# Mutating a minibinder against a bacterial DinB-like protein

The target is a bacterial DinB-like domain-containing protein, or possibly a single domain of it. The binder is a helical miniprotein of 76 residues.

Target sequence: MGEPYSSEALAEKYLTAVDQFCEAALSVPPDRLDFRTGPDAWSSREIAFHAAEVDQNLGVRLRRLLTEDHPVLAGVNLRGWVDALRPAQLDVALAIDSLRASSAINVALIETLEPADLRRMGRHSEGHDVSVQGLCLYMALHLESHVRQLARVRTAWQRQDLHGTA

Starting binder sequence: MSDDDDDDVDLEALSPAERREYLIRRLQRKKARLEARGAPAANIAIVSSLIFFARHQAGPISVEDVESVLRNLRRV

Computed backbone of the complex, before any changes:
């Protein structure tokens, strides 16, 4: 037992996180998708598209770690990606369809990883080391964090409804 | 000397920003301990990535996520 996480455990955690996120996002009423808790906060629609876009980026990073020798993984302006997309113009189901499709392939890939694969290394352009194992864990944790974020947005508009909806 | 001793902090009393900083410092201490004992680079990288995640994500890092990672790292 030399690895903190097995490939099977990582795949299961990631798939569970995908399922939880998709359920949470699809449960938001259409007239609440664009509610914001504040001027600098994302709406549920923006969170859904962000999650799909980050998952695509992380999937590419995973593949680079598996196929290149100590790659440098570029940072990306993730808020800029969401802003450029202008998700208010898009059906939130597109984000969910994208995440479902890409994650199904990612789950299959993660399930094949051997301990040596899990130990492969690269470096983020901001300077920290990244392992395949750590990246796969992050793919799950990122989605789990946004499930909690969606729950906070829901609580906020529900609380507003109770205290004076006008 | 254990990471578990940090569990005496009342996280419910901390603001979200204070909780985030507390969890980041806890992860930094774990990273330093792993480095000092020559832990595999791939395991240390898990902690480095989680610190980065906590600093740069829109939502707060979960106490449960940090505890789970610390437990899994302790088993190896």
């Amino acid at each position: 037992m030399g690895e903190p996480y097995s490939s099977e455990a990582l795949a299961e955690k990631y798939l569970t996180a995908v399922d939880q996120f998709c359920e949470a996002a699809l449960s938001v009423p259409p007239d609440r998708l664009d509610f914001r808790t504040g001027p600098d906060a994302w709406s549920s629609r923006e969170i859904a598209f962000h999650a799909a876009e980050v998952d695509q980026n992380l999937g590419v990073r995973l593949r680079r770690l598996l196929t290149e020798d100590h790659p440098v993984l570029a940072g990306v302006n993730l808020r800029g990606w969401v802003d450029a997309l202008r998700p208010a113009q898009l059906d939130v189901a597109l984000a969910i369809d994208s995440l479902r499709a890409s994650s199904a392939i990612n789950v299959a890939l993660i399930e094949t990883l051997e301990p040596a694969d899990l130990r492969r290394m690269g470096r983020h352009s901001e300077g920290h080391d990244v392992s395949v194992q750590g990246l796969c864990l992050y793919m799950a944790l990122h989605l789990e964090s946004h499930v909690r974020q969606l729950a906070r947005v829901r609580t906020a508009w529900q609380r507003q409804d109770l205290h004076g909806t006008a | 000397m254990s990471d578990d001793d940090d569990d005496d902090v009342d996280l419910e009393a901390l603001s979200p920003a204070e909780r985030r900083e507390y969890l980041i410092r806890r992860l930094q201490r774990k990273k330093a301990r792993l480095e000092a004992r020559g832990a595999p680079a791939a395991n240390i990288a898990i902690v480095s990535s989680l610190i980065f995640f906590a600093r740069h994500q829109a939502g707060p890092i979960s106490v449960e996520d940090v505890e789970s990672v610390l437990r899994n790292l302790r088993r190896v």

The site centers on a target helix running from about Q133 to R152, together with the preceding strands and loop (M121 to S131) and the N-terminal loop around P4. All structures and binding effects here are computed estimates, and none has been measured. Each design adds mutations to the working design, the best sequence so far, and is compared with it.

## Design 1: V76I

V76I is classified as affinity-enhancing in the prediction. At the binder's C-terminus, valine rests against target E3 and P4, whereas the larger isoleucine touches only P4. The binder also shifts: its I46 and S49 reach target G134 and its F52 reaches Y138, while its F53, P60 and D65 give up contacts. The gain may owe more to this repositioning than to the extra carbon itself. V76I enters the working design.

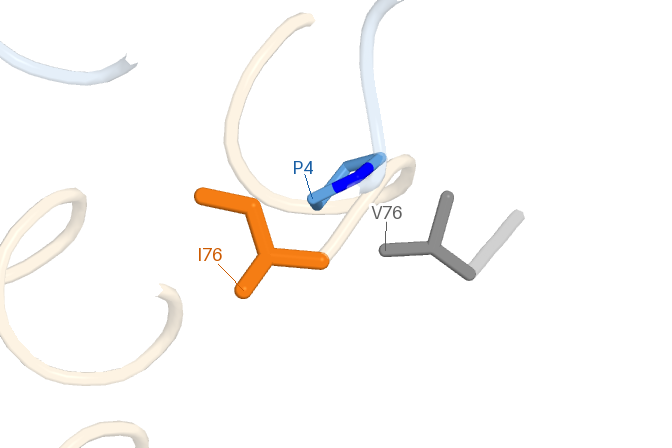
V76I beside target P4, with the old binder laid onto the new pose; in the close-ups the old side chain is gray, the new one orange and target residues blue. Here and below, any dashes link polar atoms that lie close in one sampled model; the text counts only contacts that most of the models share.

## Design 2: A45T

One would expect the A45T variant to bind more weakly than the working design. In the binder's second helix, alanine nestles against target M121, D129, V130 and S131. Threonine hydrogen-bonds to S131 but loses V130, and the backbone hydrogen bond from binder A42 to S131 disappears. A branched side chain is probably too bulky for this close approach, so alanine stays.

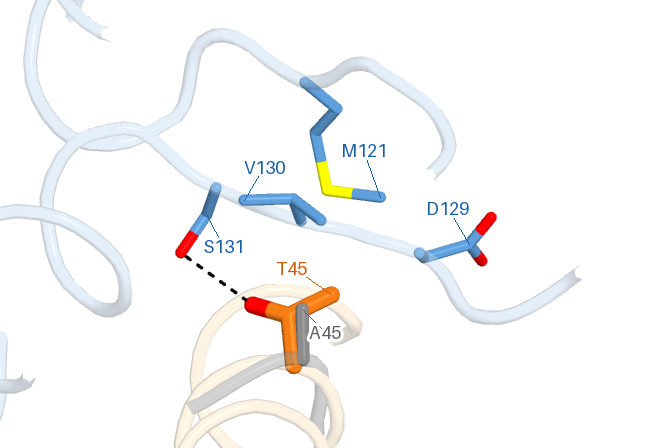
A45T with target M121, D129, V130 and S131.

## Design 3: F52L/Q57F

In the presence of F52L/Q57F, predicted binding is enhanced. In the second helix, leucine keeps phenylalanine's contacts with target H124 and H128 but lets go of Y138. In the following loop, glutamine only grazes target S145, while the new phenylalanine lies against H142, S145 and H146. Elsewhere, binder K31 gains a hydrogen bond to target H128, and binder L50 meets L137.

An aromatic ring covering a histidine-rich surface is a plausible source of the gain, but neither mutation is tested alone. Both join the working design.

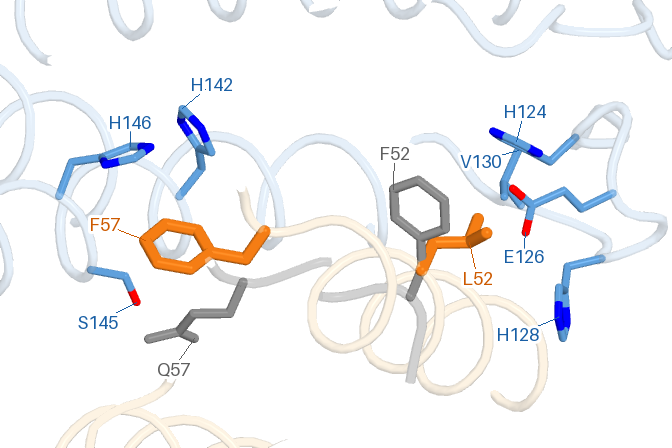
F52L/Q57F with target H124, H128, H142, S145 and H146.

## Design 4: D4S/N72A

For binding, D4S/N72A is predicted to be neutral. Binder position 4 makes no lasting target contact with either side chain. In the third helix, alanine at 72 loses asparagine's side-chain hydrogen bond to target Y5 but retains the backbone bond and the contact with L137, which may be enough. Neither mutation is kept.

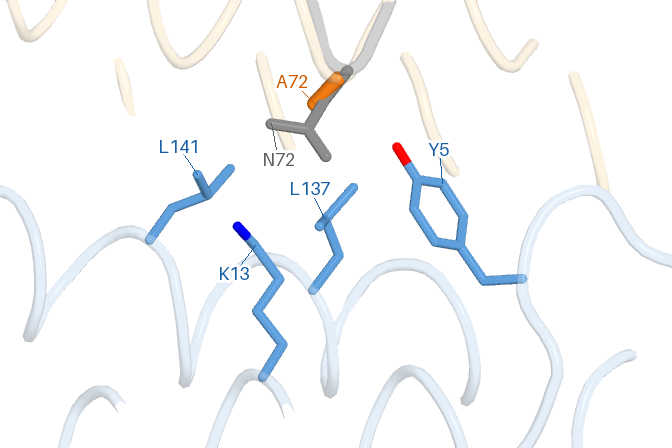
N72A with target Y5, K13, L137 and L141.

## Design 5: A58Q

The computed classification of A58Q is affinity-neutral. This binder loop residue touches target W42, and the longer glutamine reaches H50 as well. Contact at the rim of an interface can add little, perhaps because a flexible side chain must give up freedom to make it. Alanine remains.

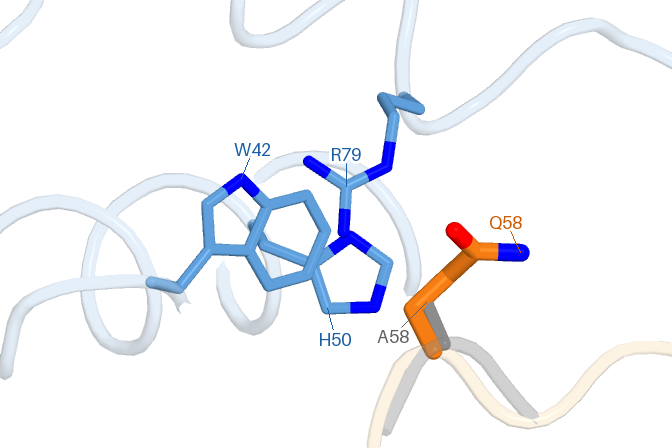
A58Q with target W42, H50 and R79.

## Design 6: A58Q/S68D

The A58Q/S68D variant is expected to bind about as tightly as the working design. Binder Q58 again meets target W42 and H50. In the third helix, serine at 68 only brushes target L141, E144 and R148. Aspartate forms a salt bridge with R148 but also sits near the negative E144, so attraction and repulsion may cancel. The pair is set aside.

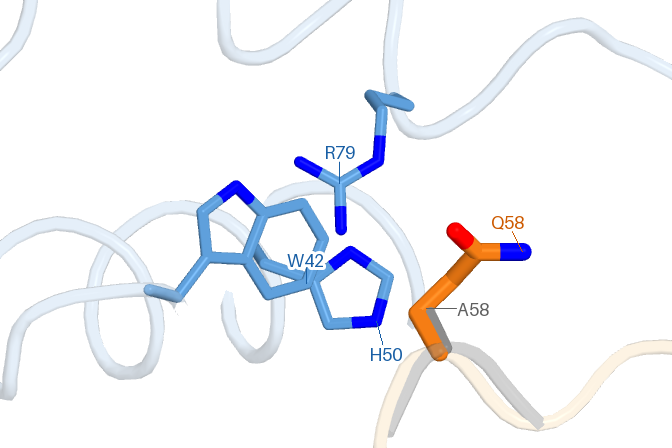
A58Q, the loop mutation of this pair, with target W42, H50 and R79.

## Design 7: A42S/S68D

With A42S/S68D, modelled binding appears unaffected. Serine at binder position 42, in the second helix, preserves alanine's contact with target R119 and adds a backbone hydrogen bond to S131. Binder D68 again lies between the opposite charges of R148 and E144. The new polar contacts bring no evident advantage, and neither mutation is retained.

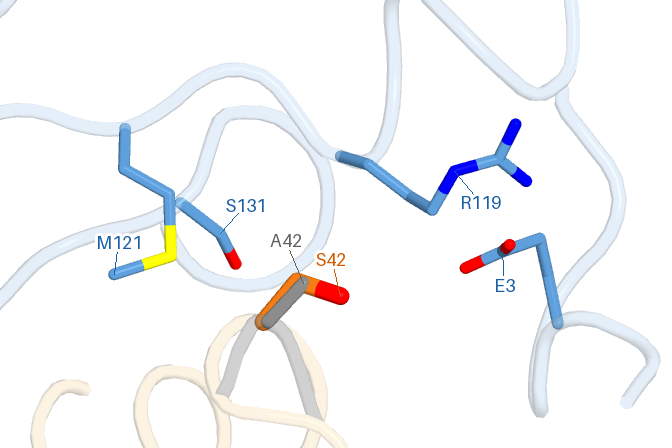
A42S with target R119, M121 and S131.

## Design 8: P60E/E64D

P60E/E64D is predicted to be strongly detrimental to binding. Proline, in the loop before the binder's third helix, makes a backbone hydrogen bond to target R152. Glutamate instead forms a salt bridge with R152, and its backbone bonds to R148. Shortening binder E64 to aspartate removes its own contact with R148.

The binder shifts, its K31 and S48 leave target H128, and its D65 approaches the like-charged E144. Losing proline's rigidity could explain this, although E64D may contribute. Both mutations are rejected.

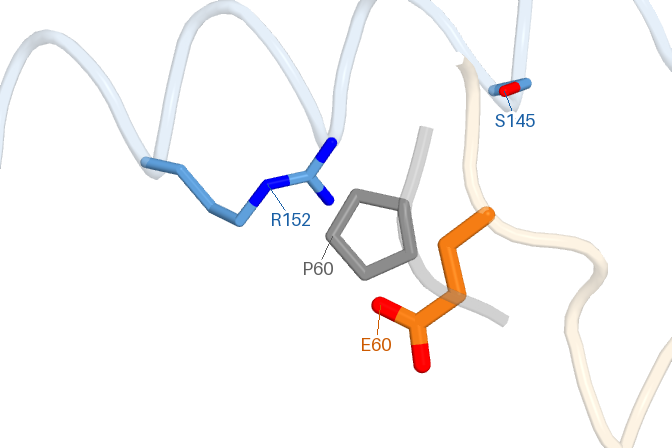
P60E with target S145 and R152, the old binder laid onto the new pose.

## Design 9: A42S/P60D

The prediction classes A42S/P60D as strongly affinity-reducing. Binder S42 behaves as before, and D60 mirrors E60, with a salt bridge to target R152 and a backbone bond to R148. Again binder K31 loses H128, binder A41 loses M121, and binder D65 nears E144.

Since A42S was tolerated earlier, suspicion falls on position 60. A salt bridge apparently cannot make up for the loop shape that proline provides. The working design stands.

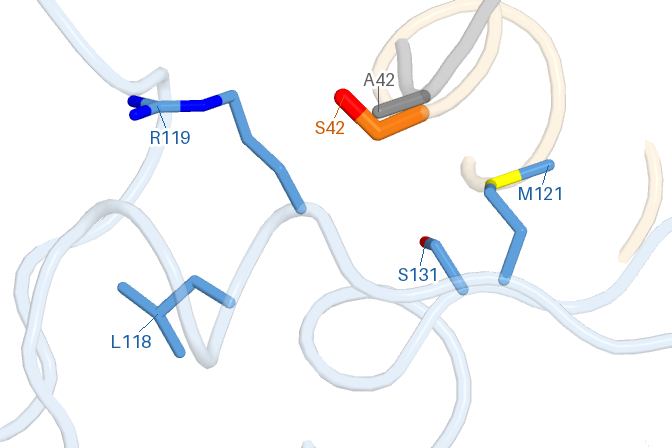
A42S, the helix mutation of this pair, with target L118, R119, M121 and S131.

## Design 10: A41K/A42S

One would expect A41K/A42S to bind just about as tightly as the working design. Near the start of the binder's second helix, lysine touches target M121 as alanine does, presumably with its charged tip in solvent. Binder S42 keeps R119, also meets M121 and makes its backbone bond to S131. Neither mutation is adopted.

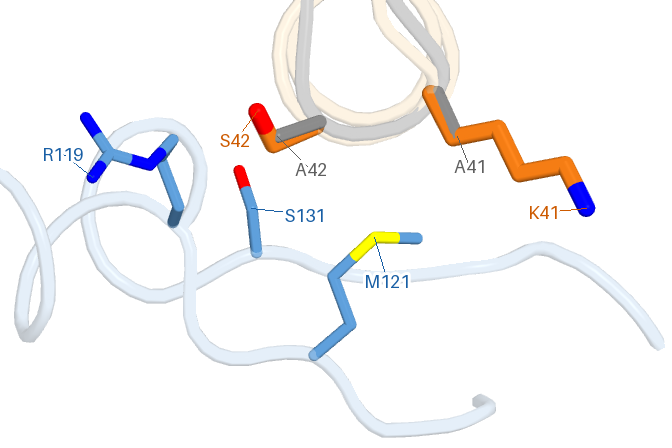
A41K/A42S with target R119, M121 and S131.

## Design 11: I46V/A58Q

In the presence of I46V/A58Q, predicted binding is essentially unchanged. In the second helix, valine holds isoleucine's contacts with target Q133 and G134 but no longer reaches P4. Binder Q58 extends from W42 to H50 and L78. As A58Q alone is neutral, the P4 contact seems dispensable. The pair is not carried forward.

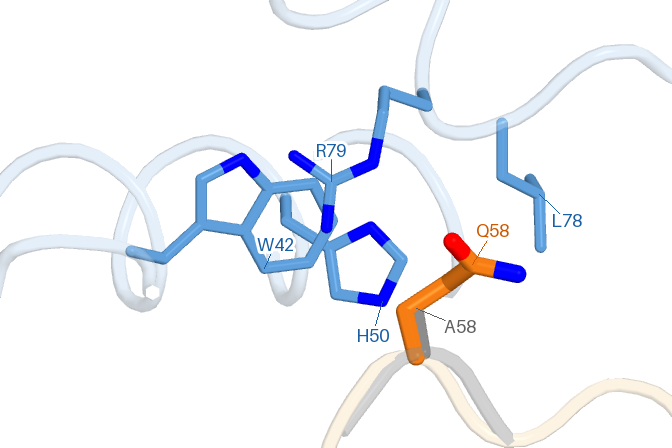
A58Q with target W42, H50, L78 and R79.

## Design 12: A42S

On its own, A42S is predicted to be neutral for binding. Serine again keeps target R119 and adds the backbone bond to S131. Either small residue seems to fit, which strengthens the case that P60D causes the loss in design 9. Alanine stays.

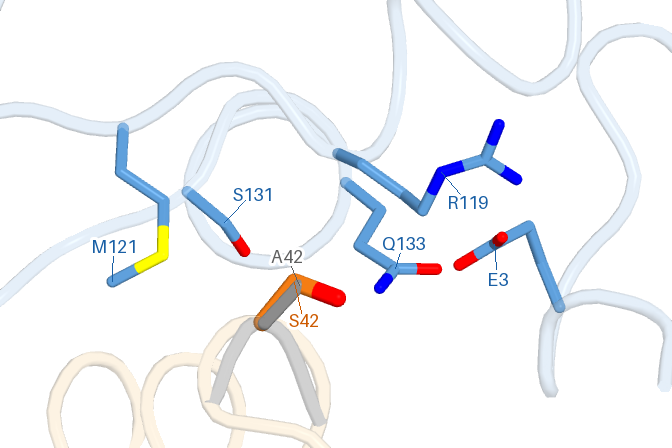
A42S with target E3, R119, M121, S131 and Q133.

## Design 13: A58Q/D65I

A58Q/D65I receives a computed classification of affinity-neutral. Binder Q58 adds its usual contact with target H50. In the third helix, isoleucine still touches target S145 but gives up aspartate's hydrogen bond to it and the salt bridge with R148. The backbone bond between binder P60 and target R152 also goes. These polar links seem to be worth little overall, perhaps because water competes for them. The working design is unchanged.

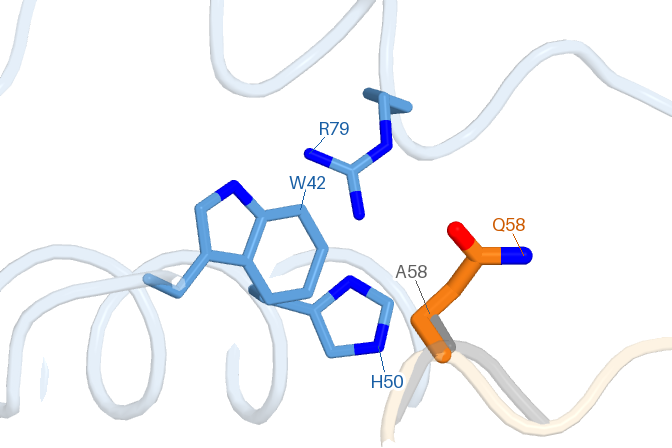
A58Q with target W42, H50 and R79.

## Design 14: A58E

The A58E variant is expected to bind about as well as the working design. Glutamate keeps target W42, reaches H50 and forms a salt bridge with R79. As with glutamine, longer reach at this probably exposed rim earns nothing, and the mutation is dropped.

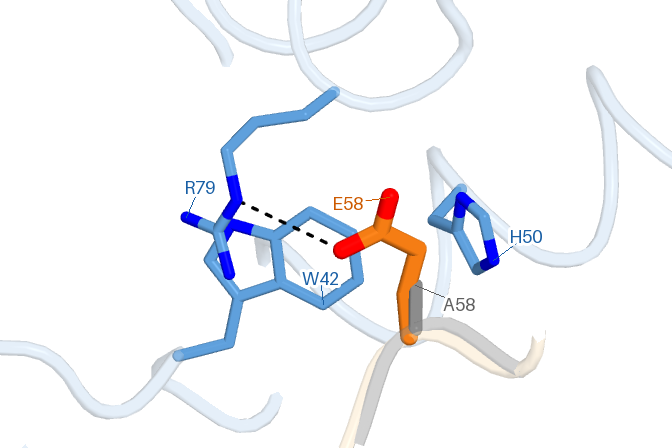
A58E with target W42, H50 and R79.

## Design 15: S68D

With S68D alone, modelled binding appears unaffected. Aspartate replaces serine's glancing contacts with a salt bridge to target R148, still next to E144. This agrees with both earlier pairings and fits the idea of offsetting charges. Serine remains.

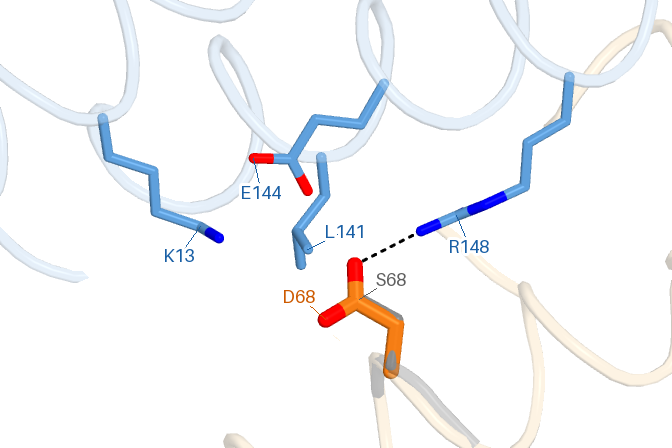
S68D with target K13, L141, E144 and R148.

## Design 16: I76V

The reversion I76V is predicted to be neutral for binding. Isoleucine now only skims target P4, and valine makes no persistent contact. Binder I46 and L50 lose target G134 and L137, and the M121 contact passes from binder A41 to A45. The contacts do not explain why this costs nothing, but the benefit in design 1 seems to depend on the surrounding sequence. Isoleucine is kept.

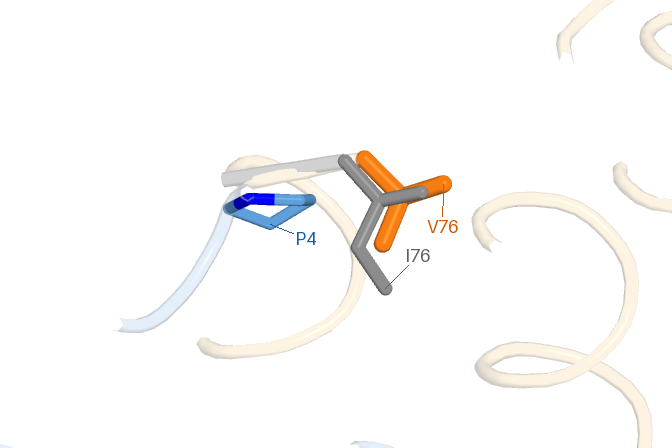
I76V beside target P4.

## Design 17: L52R/D65K

The prediction classes L52R/D65K as strongly affinity-reducing. No reliable bound arrangement emerges, so the new contacts are unknown. Arginine replaces a binder leucine lying against target H124 and H128, and lysine replaces the aspartate paired with target R148. Burying a charge at 52 or facing R148 with a like charge at 65 could each be responsible. Both are discarded.

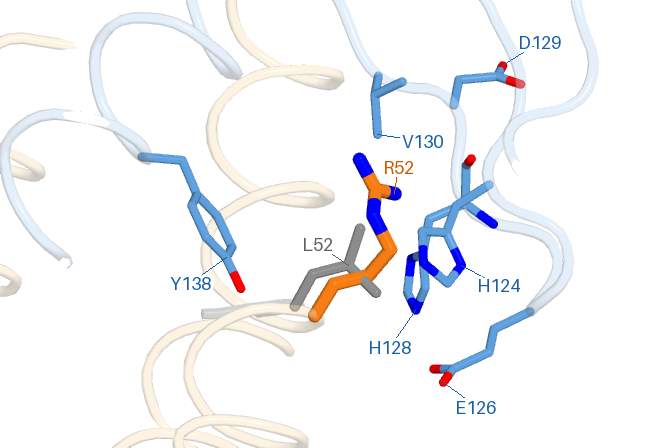
L52R with target H124, E126, H128 and Y138, the variant laid onto the earlier design's pose.

## The resulting design

The best design overall is design 3, carrying F52L/Q57F/V76I. It is predicted to bind more tightly than the start, and its interface is modelled with confidence.

Final binder sequence: MSDDDDDDVDLEALSPAERREYLIRRLQRKKARLEARGAPAANIAIVSSLILFARHFAGPISVEDVESVLRNLRRI

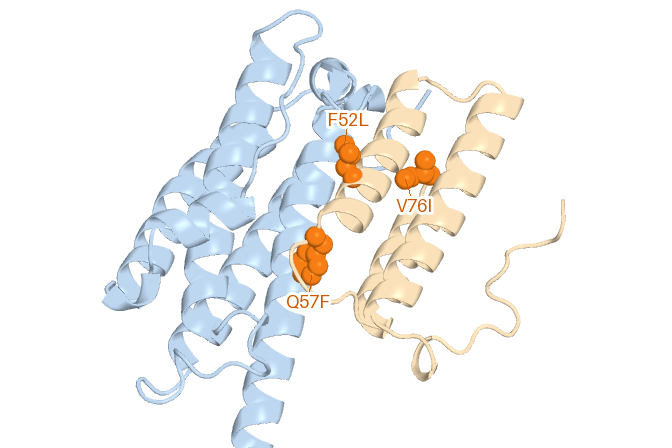
The whole final complex, with the target pale blue, the binder pale orange and side chains that differ from the start as orange spheres.

## What this target wants from a binder

The predictions favor a close-fitting second helix that carries most of the interface. They prefer alanine to threonine at binder position 45, against target D129 to S131, and accept alanine or serine at 42 and isoleucine or valine at 46. The favored hydrophobic surface combines binder L52 against target H124 and H128, F53 against Y138 and L141, and F57 against H142, S145 and H146, with L52 and F57 supported only as a pair. Binder K31, R55 and H56 supply polar contacts to target H128 and E126, though these positions are untested.

The predictions also favor keeping proline at binder position 60, while isoleucine at 76 helps only in the starting context. Positions 41, 58, 68 and 72 tolerate the changes tried, as does 65 with isoleucine, and added salt bridges at 58 or 68 bring no computed gain. The changes to avoid are threonine's extra bulk at 45, an acidic residue in place of P60, and positive charges at 52 and 65 together.